The target is an EAL domain-containing protein from Alphaproteobacteria.

Target sequence: MHEKIQEGFDVFLHDGDDSVGAVRRVHRHGIMVYVEDAGDYDVPVAAIVDVDAEKVILDAGKLDPKMLDAIRRRHRDEDPKLVG

Starting nanobody, numbered sequentially along the chain: EVQLVESGGGVVQPGRSLRLSCAASGFPFSYYPMHWVRQAPGKGLEWIGNILPSGTTNYNPSLKSLVTISRDDSTNTLYLQMNSLRAEDTAIYYCARGRPFSTRPDSNPNTFRSWGKGTLVTVSS

A model of the two together, with the target as the first chain:
């Protein structure tokens, strides 16, 4: 069941347990996602797997590699024992 | 680096007012709901209220008449105004940031991951 995407919805990767950010802006052909502490990235409609309970689930395989790198960098920096 | 630094605490007489500040840096302050939380000696965390990016405020109903939360996005500063202070308001006061762009009330302090170190307010003669 898909609901209409709105600004402020939490954003997750399909296999991820933690929010990676939030919907910053909604466009006709995609969304802009604020990746927490990294910045804004455009996400095409094709990358949206599901929208439910004010959450947007994304397919990592269809995201800009720069966005994926930003997501990984955020998680690495937040866990200092795992920072290489 | 995300930093939240509270200030304005100290010793104040009952019945007086006090304004606390929280200086934020290292993140886009205007994107985040900001929260005030306090912890009295020997007690758990008590959510005071928040202010959303829109400027909308939500308050703990038991404190609503005593507090006002405001923000200044141009100086990255969160404020807590407290009036008619009582001995039971003695606590460490913390600011915390919520989920970016959230439009939902979120009064559960256990979910906040970015906190200041706190500022002590002692209400005493």
């Amino acid at each position: 069941m898909h609901e209409k995407i709105q600004e402020g919805f939490d954003v997750f990767l399909h296999d991820g347990d933690d929010s990676v950010g939030a919907v910053r802006r909604v466009h006709r052909h995609g969304i802009m996602v604020y990746v927490e502490d990294a910045g804004d990235y455009d996400v095409p409609v094709a990358a949206i797997v599901d929208v439910d309970a004010e959450k947007v689930i994304l397919d990592a395989g269809k995201l800009d590699p720069k966005m994926l790198d930003a997501i990984r960098r955020r998680h690495r920096d937040e866990d200092p024992k795992l920072v290489g | 680096e995300v930093q939240l630094v509270e200030s304005g605490g100290g010793v104040v007489q009952p019945g007086r007012s006090l304004r606390l500040s929280c200086a934020a840096s290292g993140f886009p302050f205007s994107y985040y709901p900001m929260h005030w939380v306090r912890q009295a000696p020997g007690k758990g965390l008590e959510w005071i209220g928040n202010i959303l990016p829109s400027g909308t405020t939500n308050y703990n109903p038991s404190l609503k008449s005593l507090v006002t939360i405001s923000r200044d996005d141009s100086t990255n500063t969160l404020y807590l105004q407290m009036n008619s202070l009582r001995a039971e308001d003695t606590a460490i006061y913390y600011c915390a940031r919520g989920r970016p762009f959230s439009t939902r009330p979120d009064s559960n302090p256990n979910t906040f991951r970015s906190w200041g170190k706190g500022t002590l307010v002692t209400v005493s003669s």

Nothing here is measured in a lab: the structures are predicted, and each outcome reflects how a model rates the interface.

## Design 1: Pro100 and Arg104

The first design swaps proline 100 to asparagine and arginine 104 to histidine, both in the binder's CDR3 loop. Pro100 rests against target Tyr34 and Glu36, while Arg104 forms a salt bridge with target Glu54.

The modelled interface deteriorates sharply, leaving no reliable pose. Losing proline's rigidity, arginine's charge or both could explain it. The starting nanobody remains the parent sequence, the one each new design builds on.

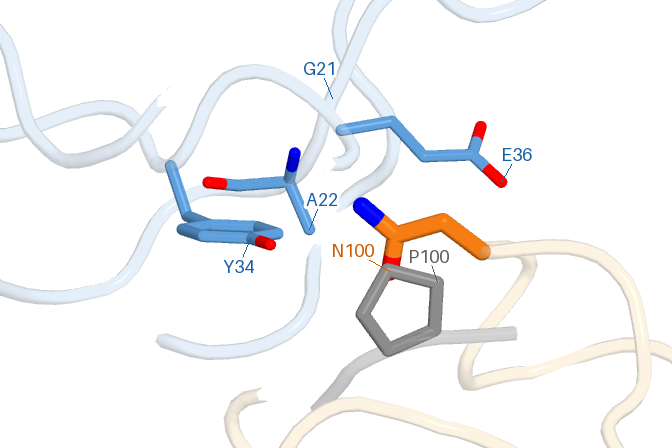
Proline 100 (gray) to asparagine (orange), with target Gly21, Ala22, Tyr34 and Glu36 in blue. These views use one predicted model apiece and draw its polar contacts as dashes; the description keeps to bonds found in a majority of the models.

## Design 2: Phe101

Phenylalanine 101 to arginine replaces a CDR3 ring that lies against target Ala22, Arg24 and Tyr34.

This swap is predicted to destabilize the complex severely, and the binder's position becomes uncertain. Arginine probably fits the patch poorly, giving up aromatic packing and bringing a positive charge toward the target's own Arg24.

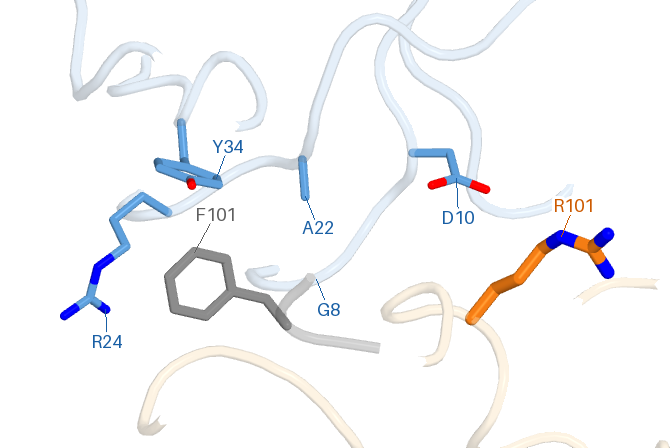
Phenylalanine 101 to arginine, overlaid on the parent pose near target Ala22, Arg24 and Tyr34.

## Design 3: Thr103 and positions 109 to 111

Four CDR3 swaps arrive together: threonine 103 to arginine, proline 109 to leucine, asparagine 110 to glycine and threonine 111 to histidine. None of the old residues touches the target consistently.

The modelled interface improves, and all four enter the parent sequence. Only Arg103 makes steady contact, hydrogen bonding to target Gln6 and the backbone of Glu7. Elsewhere, binder Arg99 and Arg113 gain salt bridges to target Asp18, while some contacts with target Tyr34 and Glu36 fade. The loop may settle differently, but no single swap can take the credit.

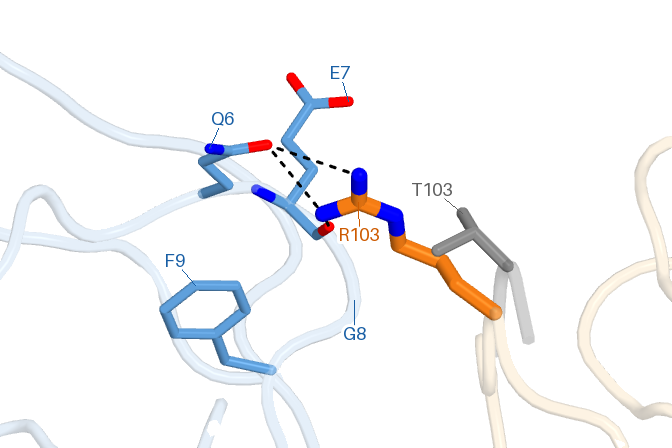
Threonine 103 to arginine, beside target Gln6, Glu7, Gly8 and Phe9.

## Design 4: Pro53 and Thr56

In CDR2, proline 53 to threonine and threonine 56 to asparagine alter two residues with no lasting target contact.

The design is inferior by the score and is set aside. Neither new residue engages the target, and binder Arg97 even regains a salt bridge to target Glu36, so the contacts don't explain the result.

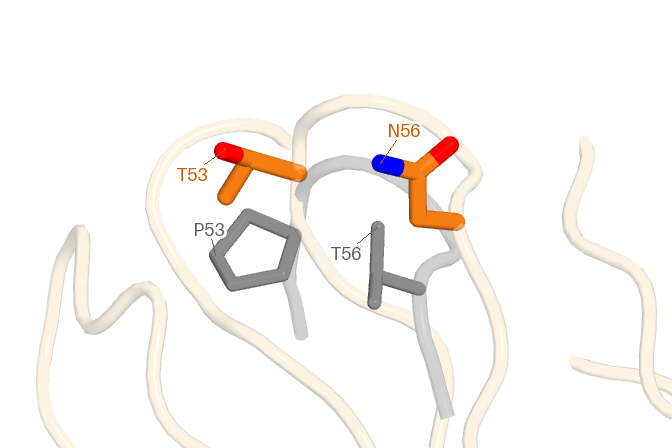
Proline 53 to threonine and threonine 56 to asparagine, with no target residue near enough to draw.

## Design 5: Tyr31

Next comes tyrosine 31 to histidine in CDR1. The tyrosine hydrogen bonds to target Arg24 and leans on both Arg24 and Tyr34.

The modelled interface deteriorates. His31 still meets target Tyr34 but loses Arg24, perhaps because the smaller ring lacks tyrosine's reach.

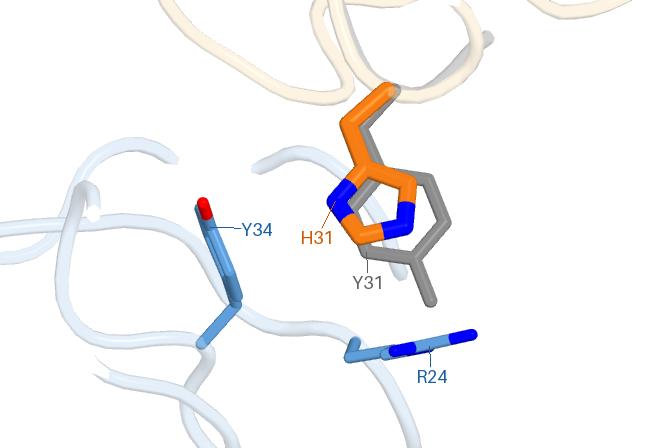
Tyrosine 31 to histidine, next to target Arg24 and Tyr34.

## Design 6: The middle of CDR3

The swaps are proline 100 to lysine, phenylalanine 101 to histidine, arginine 103 to asparagine and arginine 104 to aspartate. The first two old residues cover the patch around target Tyr34, and the arginines reach target Gln6, Glu7 and Glu54.

By the score, this design is far inferior, with no dependable pose. It plausibly suffers twice, from disrupted packing and from a negative charge placed where it could repel target Glu54.

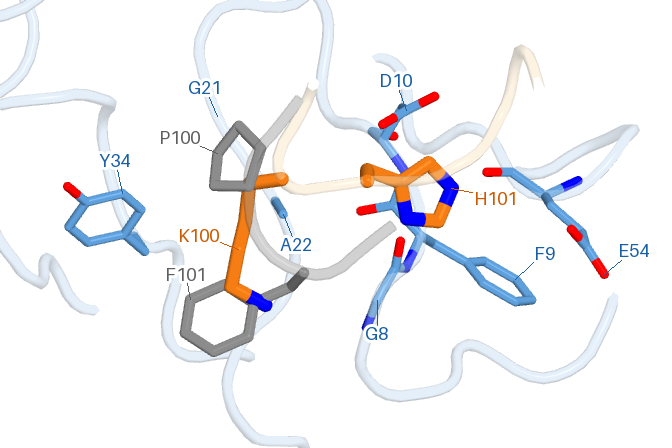
Proline 100 to lysine and phenylalanine 101 to histidine, overlaid on the parent pose near target Ala22 and Tyr34.

## Design 7: Asp106

Aspartate 106 to asparagine neutralizes a CDR3 residue that has no regular partner on the target.

The swap is predicted to destabilize the complex, so the parent sequence stands. Asn106 has no steady partner either, leaving the cause unclear.

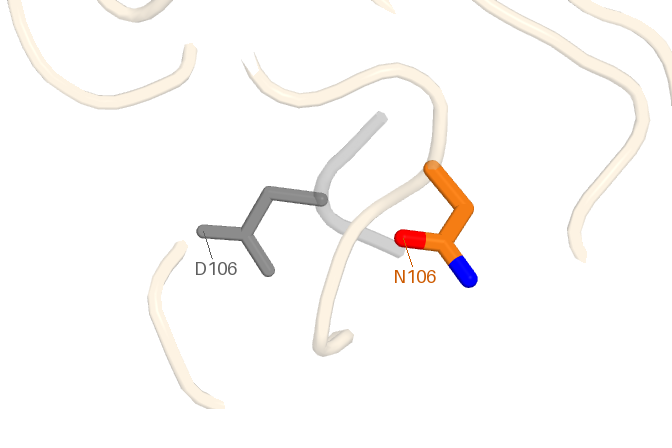
Aspartate 106 to asparagine, with no target residue within drawing range.

## Design 8: Three arginines and Ser102

This design combines arginine 99 to glutamine, serine 102 to threonine, arginine 103 to histidine and arginine 113 to glutamate, all in CDR3. Arg99 pairs with target Asp10 and Asp18, Arg113 with target Asp18 and Glu36, and Arg103 bonds to target Gln6 and Glu7. Ser102 makes no steady contact.

The modelled interface deteriorates badly, and the binder cannot be placed with confidence. Removing three positive charges and adding a negative one likely spoils the match to this acidic surface.

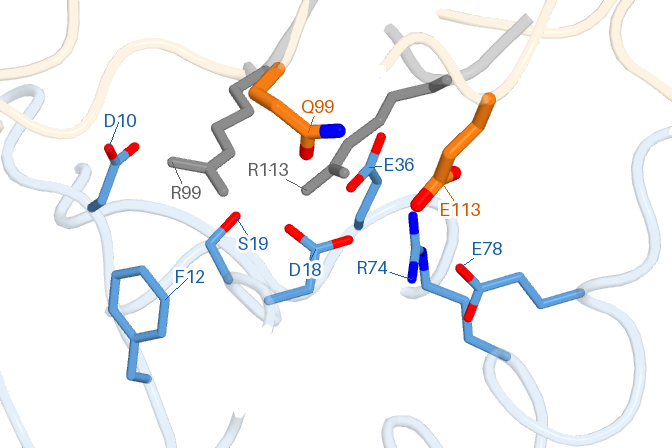
Arginine 113 to glutamate and arginine 99 to glutamine, overlaid on the parent pose near target Asp10, Asp18 and Glu36.

## Design 9: Across all three loops

Here the swaps are tyrosine 32 to histidine, proline 53 to threonine, arginine 104 to asparagine and glycine 110 to glutamate. Tyr32, in CDR1, hydrogen bonds to target Tyr34 and presses against it and Glu36. Arg104 pairs with target Glu54, and the other two have no consistent contacts.

The result is far inferior by the score. Of the new residues, only His32 holds a contact, with target Glu36. Binder Pro28 returns to target Tyr34, but both salt bridges to target Asp18 disappear. The cost may be spread over several of these changes.

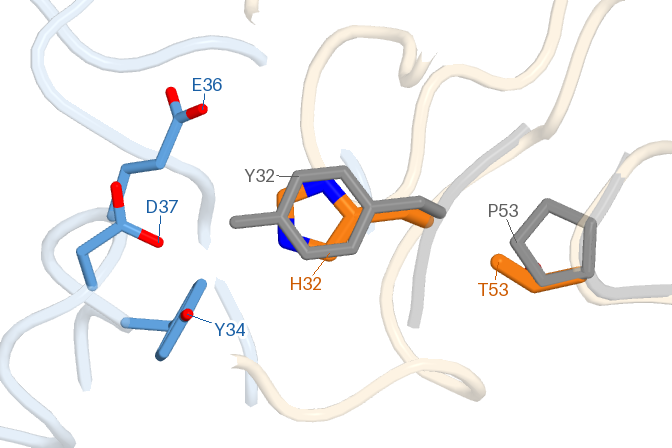
Tyrosine 32 to histidine and proline 53 to threonine, with target Tyr34, Glu36 and Asp37.

## Design 10: Two rings and two arginines

Tyrosine 31 to tryptophan and phenylalanine 101 to leucine change the binder's rings beside target Arg24 and Tyr34. Arginine 104 to asparagine and arginine 113 to tyrosine replace the partners of target Glu54, Asp18 and Glu36.

Together they are predicted to destabilize the complex greatly, and no trustworthy pose emerges. Altered packing and lost charge pairs are both reasonable suspects.

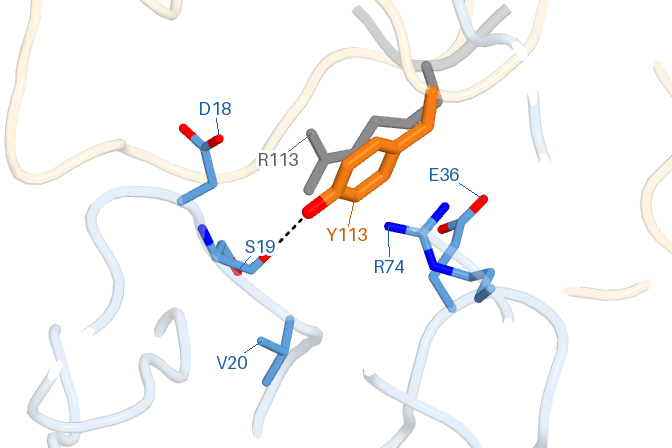
Arginine 113 to tyrosine, near target Asp18, Ser19, Glu36 and Arg74.

## Design 11: Arg103

Arginine 103 to histidine now appears alone, replacing the CDR3 residue that bonds to target Gln6 and the Glu7 backbone.

The modelled interface deteriorates. His103 instead sits against target Gly8 and hydrogen bonds to Glu54. Those contacts apparently don't make up for arginine's length and charge.

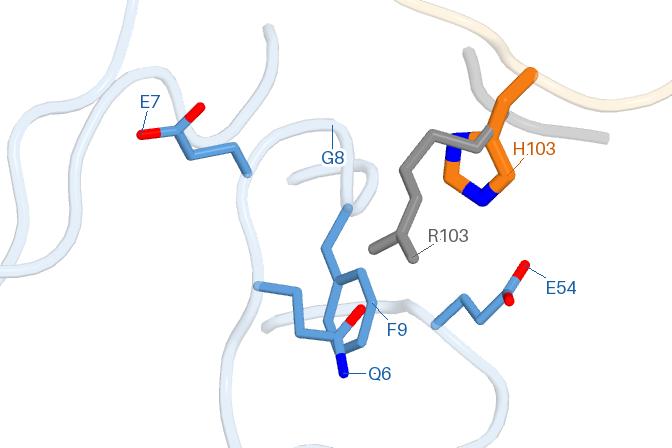
Arginine 103 to histidine, with target Gln6, Glu7, Gly8 and Glu54.

## Design 12: Pro33

Proline 33 to alanine changes a CDR1 position with no steady target contact, right beside binder Tyr32.

This design is superior by the score, and Ala33 joins the parent sequence. It makes no lasting contact itself, but binder Arg97 recovers its salt bridge to target Glu36. That bridge also appears in design 4, so it is unlikely to be the whole explanation. Removing proline may let the neighboring backbone adjust.

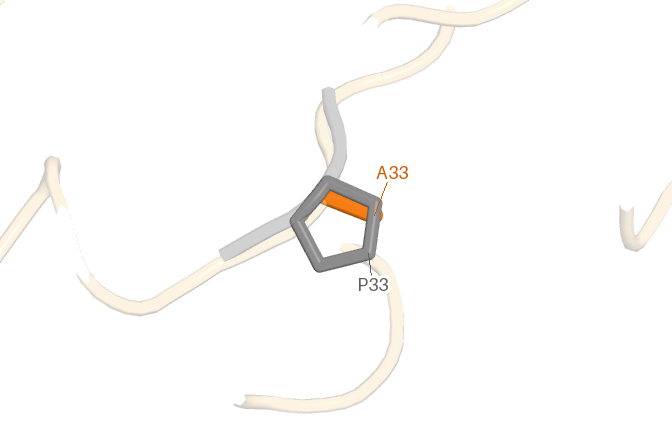
Proline 33 to alanine, with no target residue close enough to show.

## Design 13: Arg97

At the base of CDR3, arginine 97 to leucine replaces a side chain that bridges target Glu36 and Asp37.

The modelled interface deteriorates steeply, with no convincing pose. Leucine cannot pair with either acid, and because the swap comes alone, it points to Arg97 as a likely anchor.

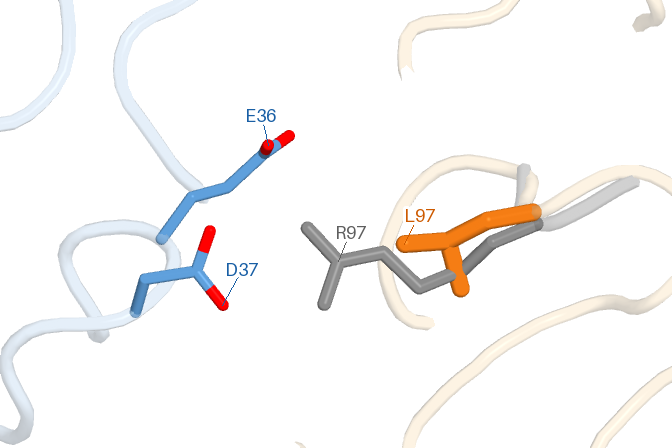
Arginine 97 to leucine, overlaid on the parent pose beside target Glu36 and Asp37.

## Design 14: Four aromatic positions

The swaps are phenylalanine 27 to leucine, tyrosine 31 to isoleucine, tyrosine 32 to leucine and phenylalanine 101 to threonine. Phe27 only grazes target Asp37. The other three surround target Tyr34, with Tyr31 and Phe101 also meeting target Arg24.

The design is far inferior by the score, and the binder adopts a different pose. Ile31 contacts target Gly8 and Arg24, Leu32 stays on target Tyr34, and Thr101 ends up brushing target Asp17 and Asp18. The rings probably help set the binder's orientation.

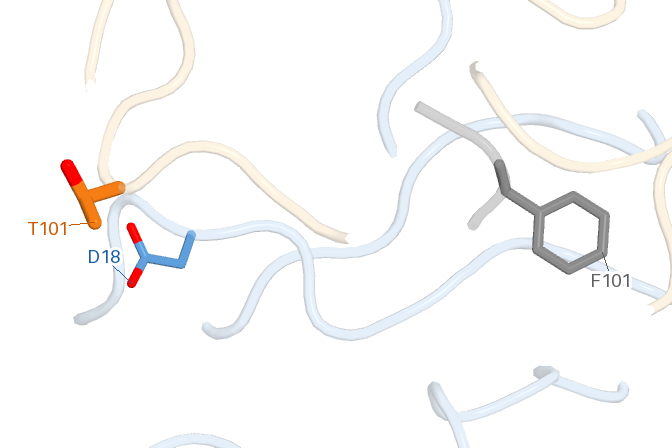
Phenylalanine 101 to threonine near target Asp18, with the old binder laid onto the new pose.

## Design 15: Phe27 and Arg103

Phenylalanine 27 to tyrosine accompanies arginine 103 to glutamine. Phe27 skims target Asp37, while Arg103 bonds to target Gln6 and Glu7 and lies against Gly8.

The pair is predicted to destabilize the complex. Tyr27 remains marginal, Gln103 only brushes target Glu7 and Gly8, and binder Arg113 loses its bond to the backbone of target Ser19. Given design 11, losing Arg103 is the likelier cause.

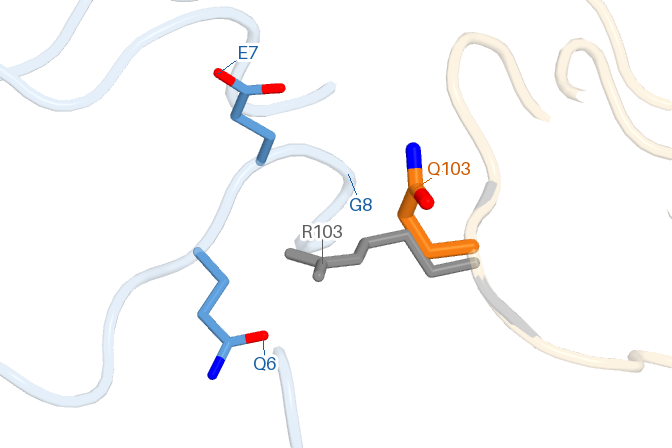
Arginine 103 to glutamine, beside target Gln6, Glu7 and Gly8.

## Design 16: CDR1 and CDR3 together

This design swaps proline 28 to tyrosine, tyrosine 31 to glycine, arginine 99 to aspartate and arginine 113 to lysine. Pro28 lightly touches target Tyr34, and Tyr31 contacts target Arg24 and Tyr34. Both arginines pair with target Asp18, and Arg99 also with Asp10.

The modelled interface deteriorates drastically, leaving the pose unresolved. Lysine preserves a positive charge, but glycine removes a whole ring, and Asp99 may repel the target's aspartates.

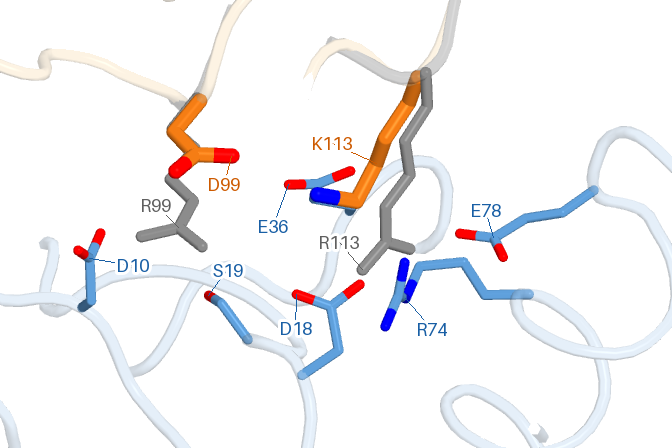
Arginine 113 to lysine and arginine 99 to aspartate, overlaid on the parent pose near target Asp10, Asp18 and Ser19.

## Design 17: Arg104 and Asp106

Arginine 104 to asparagine is combined with aspartate 106 to asparagine. In the parent sequence, Arg104 bridges target Asp10 and Glu54, while Asp106 has no steady contact.

The modelled interface improves, and both swaps are carried forward. Binder Asn104 and Ser102 now hydrogen bond to target Asp10. Binder Tyr32 gains a bond to the backbone of target Asp37, and Arg99 one to target Ser19, though a few other contacts lapse. Asn106 still has no regular partner.

A smaller polar residue at 104 may make room for this network. Yet Asn106 alone is inferior by the score in an earlier parent sequence, and Asn104 is never tried alone, so the benefit could depend on context.

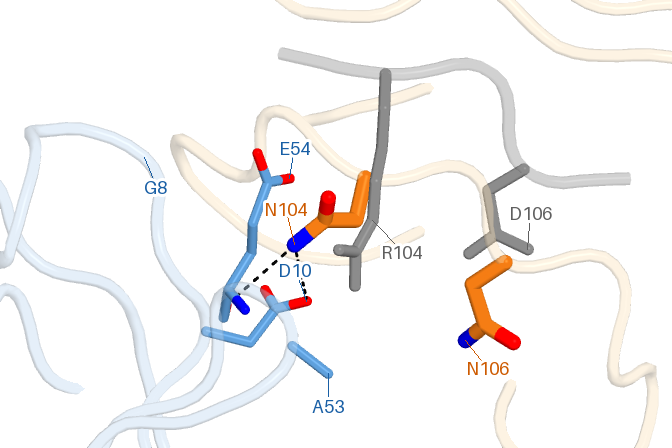
Arginine 104 to asparagine and aspartate 106 to asparagine, with target Gly8, Asp10, Ala53 and Glu54.

## Design 18: Arg99

Arginine 99 to tyrosine replaces the CDR3 residue that bridges target Asp10 and Asp18 and hydrogen bonds to Ser19.

The swap is predicted to destabilize the complex strongly, and the binder has no reliable placement. A neutral ring presumably cannot stand in for a positive charge shared between two acids.

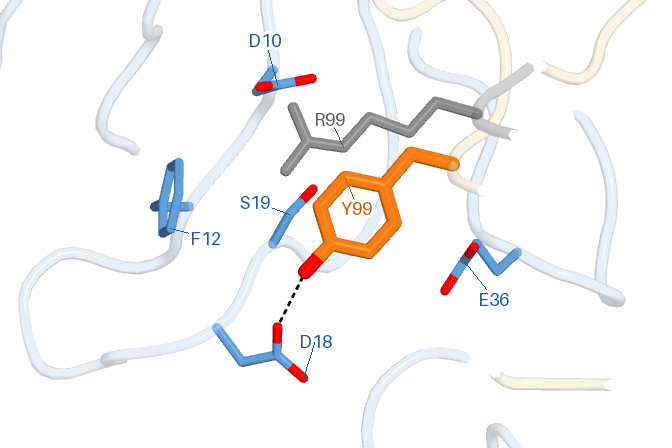
Arginine 99 to tyrosine, among target Asp10, Phe12, Asp18 and Ser19.

## What the predictions favor

Design 17 is the best overall, far superior to the start by the score and with a confidently predicted interface. It carries the swaps from designs 3, 12 and 17.

Final sequence: EVQLVESGGGVVQPGRSLRLSCAASGFPFSYYAMHWVRQAPGKGLEWIGNILPSGTTNYNPSLKSLVTISRDDSTNTLYLQMNSLRAEDTAIYYCARGRPFSRNPNSNLGHFRSWGKGTLVTVSS

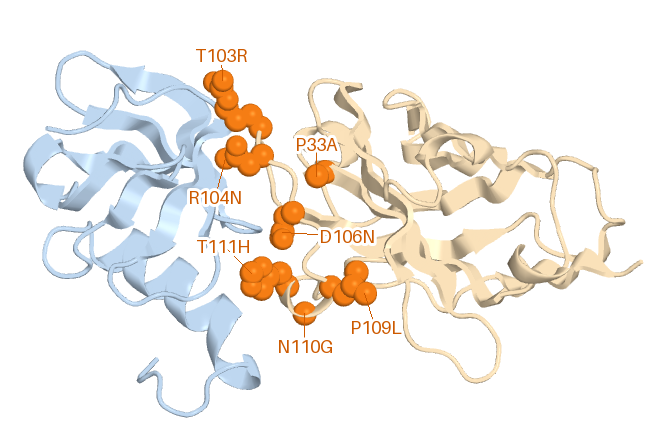
The final complex, with the target in pale blue, the binder in pale orange and side chains that differ from the start as orange spheres.

The predictions favor arginines facing the target's acids. Binder Arg97 pairs with target Glu36 and Asp37, and Arg99 with target Asp10 and Asp18. Binder Arg103 reaches target Gln6, Gly8, Phe9 and Glu54. Single swaps support all three. Binder Arg113 pairs with target Asp18 and Glu78, though it sits near target Arg74 and is never changed alone.

Around target Tyr34, the models prefer rings: the binder's aromatic Tyr31, Tyr32 and Phe101, together with Pro100. The evidence is most direct for positions 31 and 101. They also favor alanine over proline at binder position 33, and asparagines at 104 and 106 as a pair, so not every salt bridge needs keeping.

The changes to avoid, by these predictions, are neutralizing or reversing the anchoring arginines, shrinking the aromatic side chains, and placing a positive charge at binder position 101, beside target Arg24.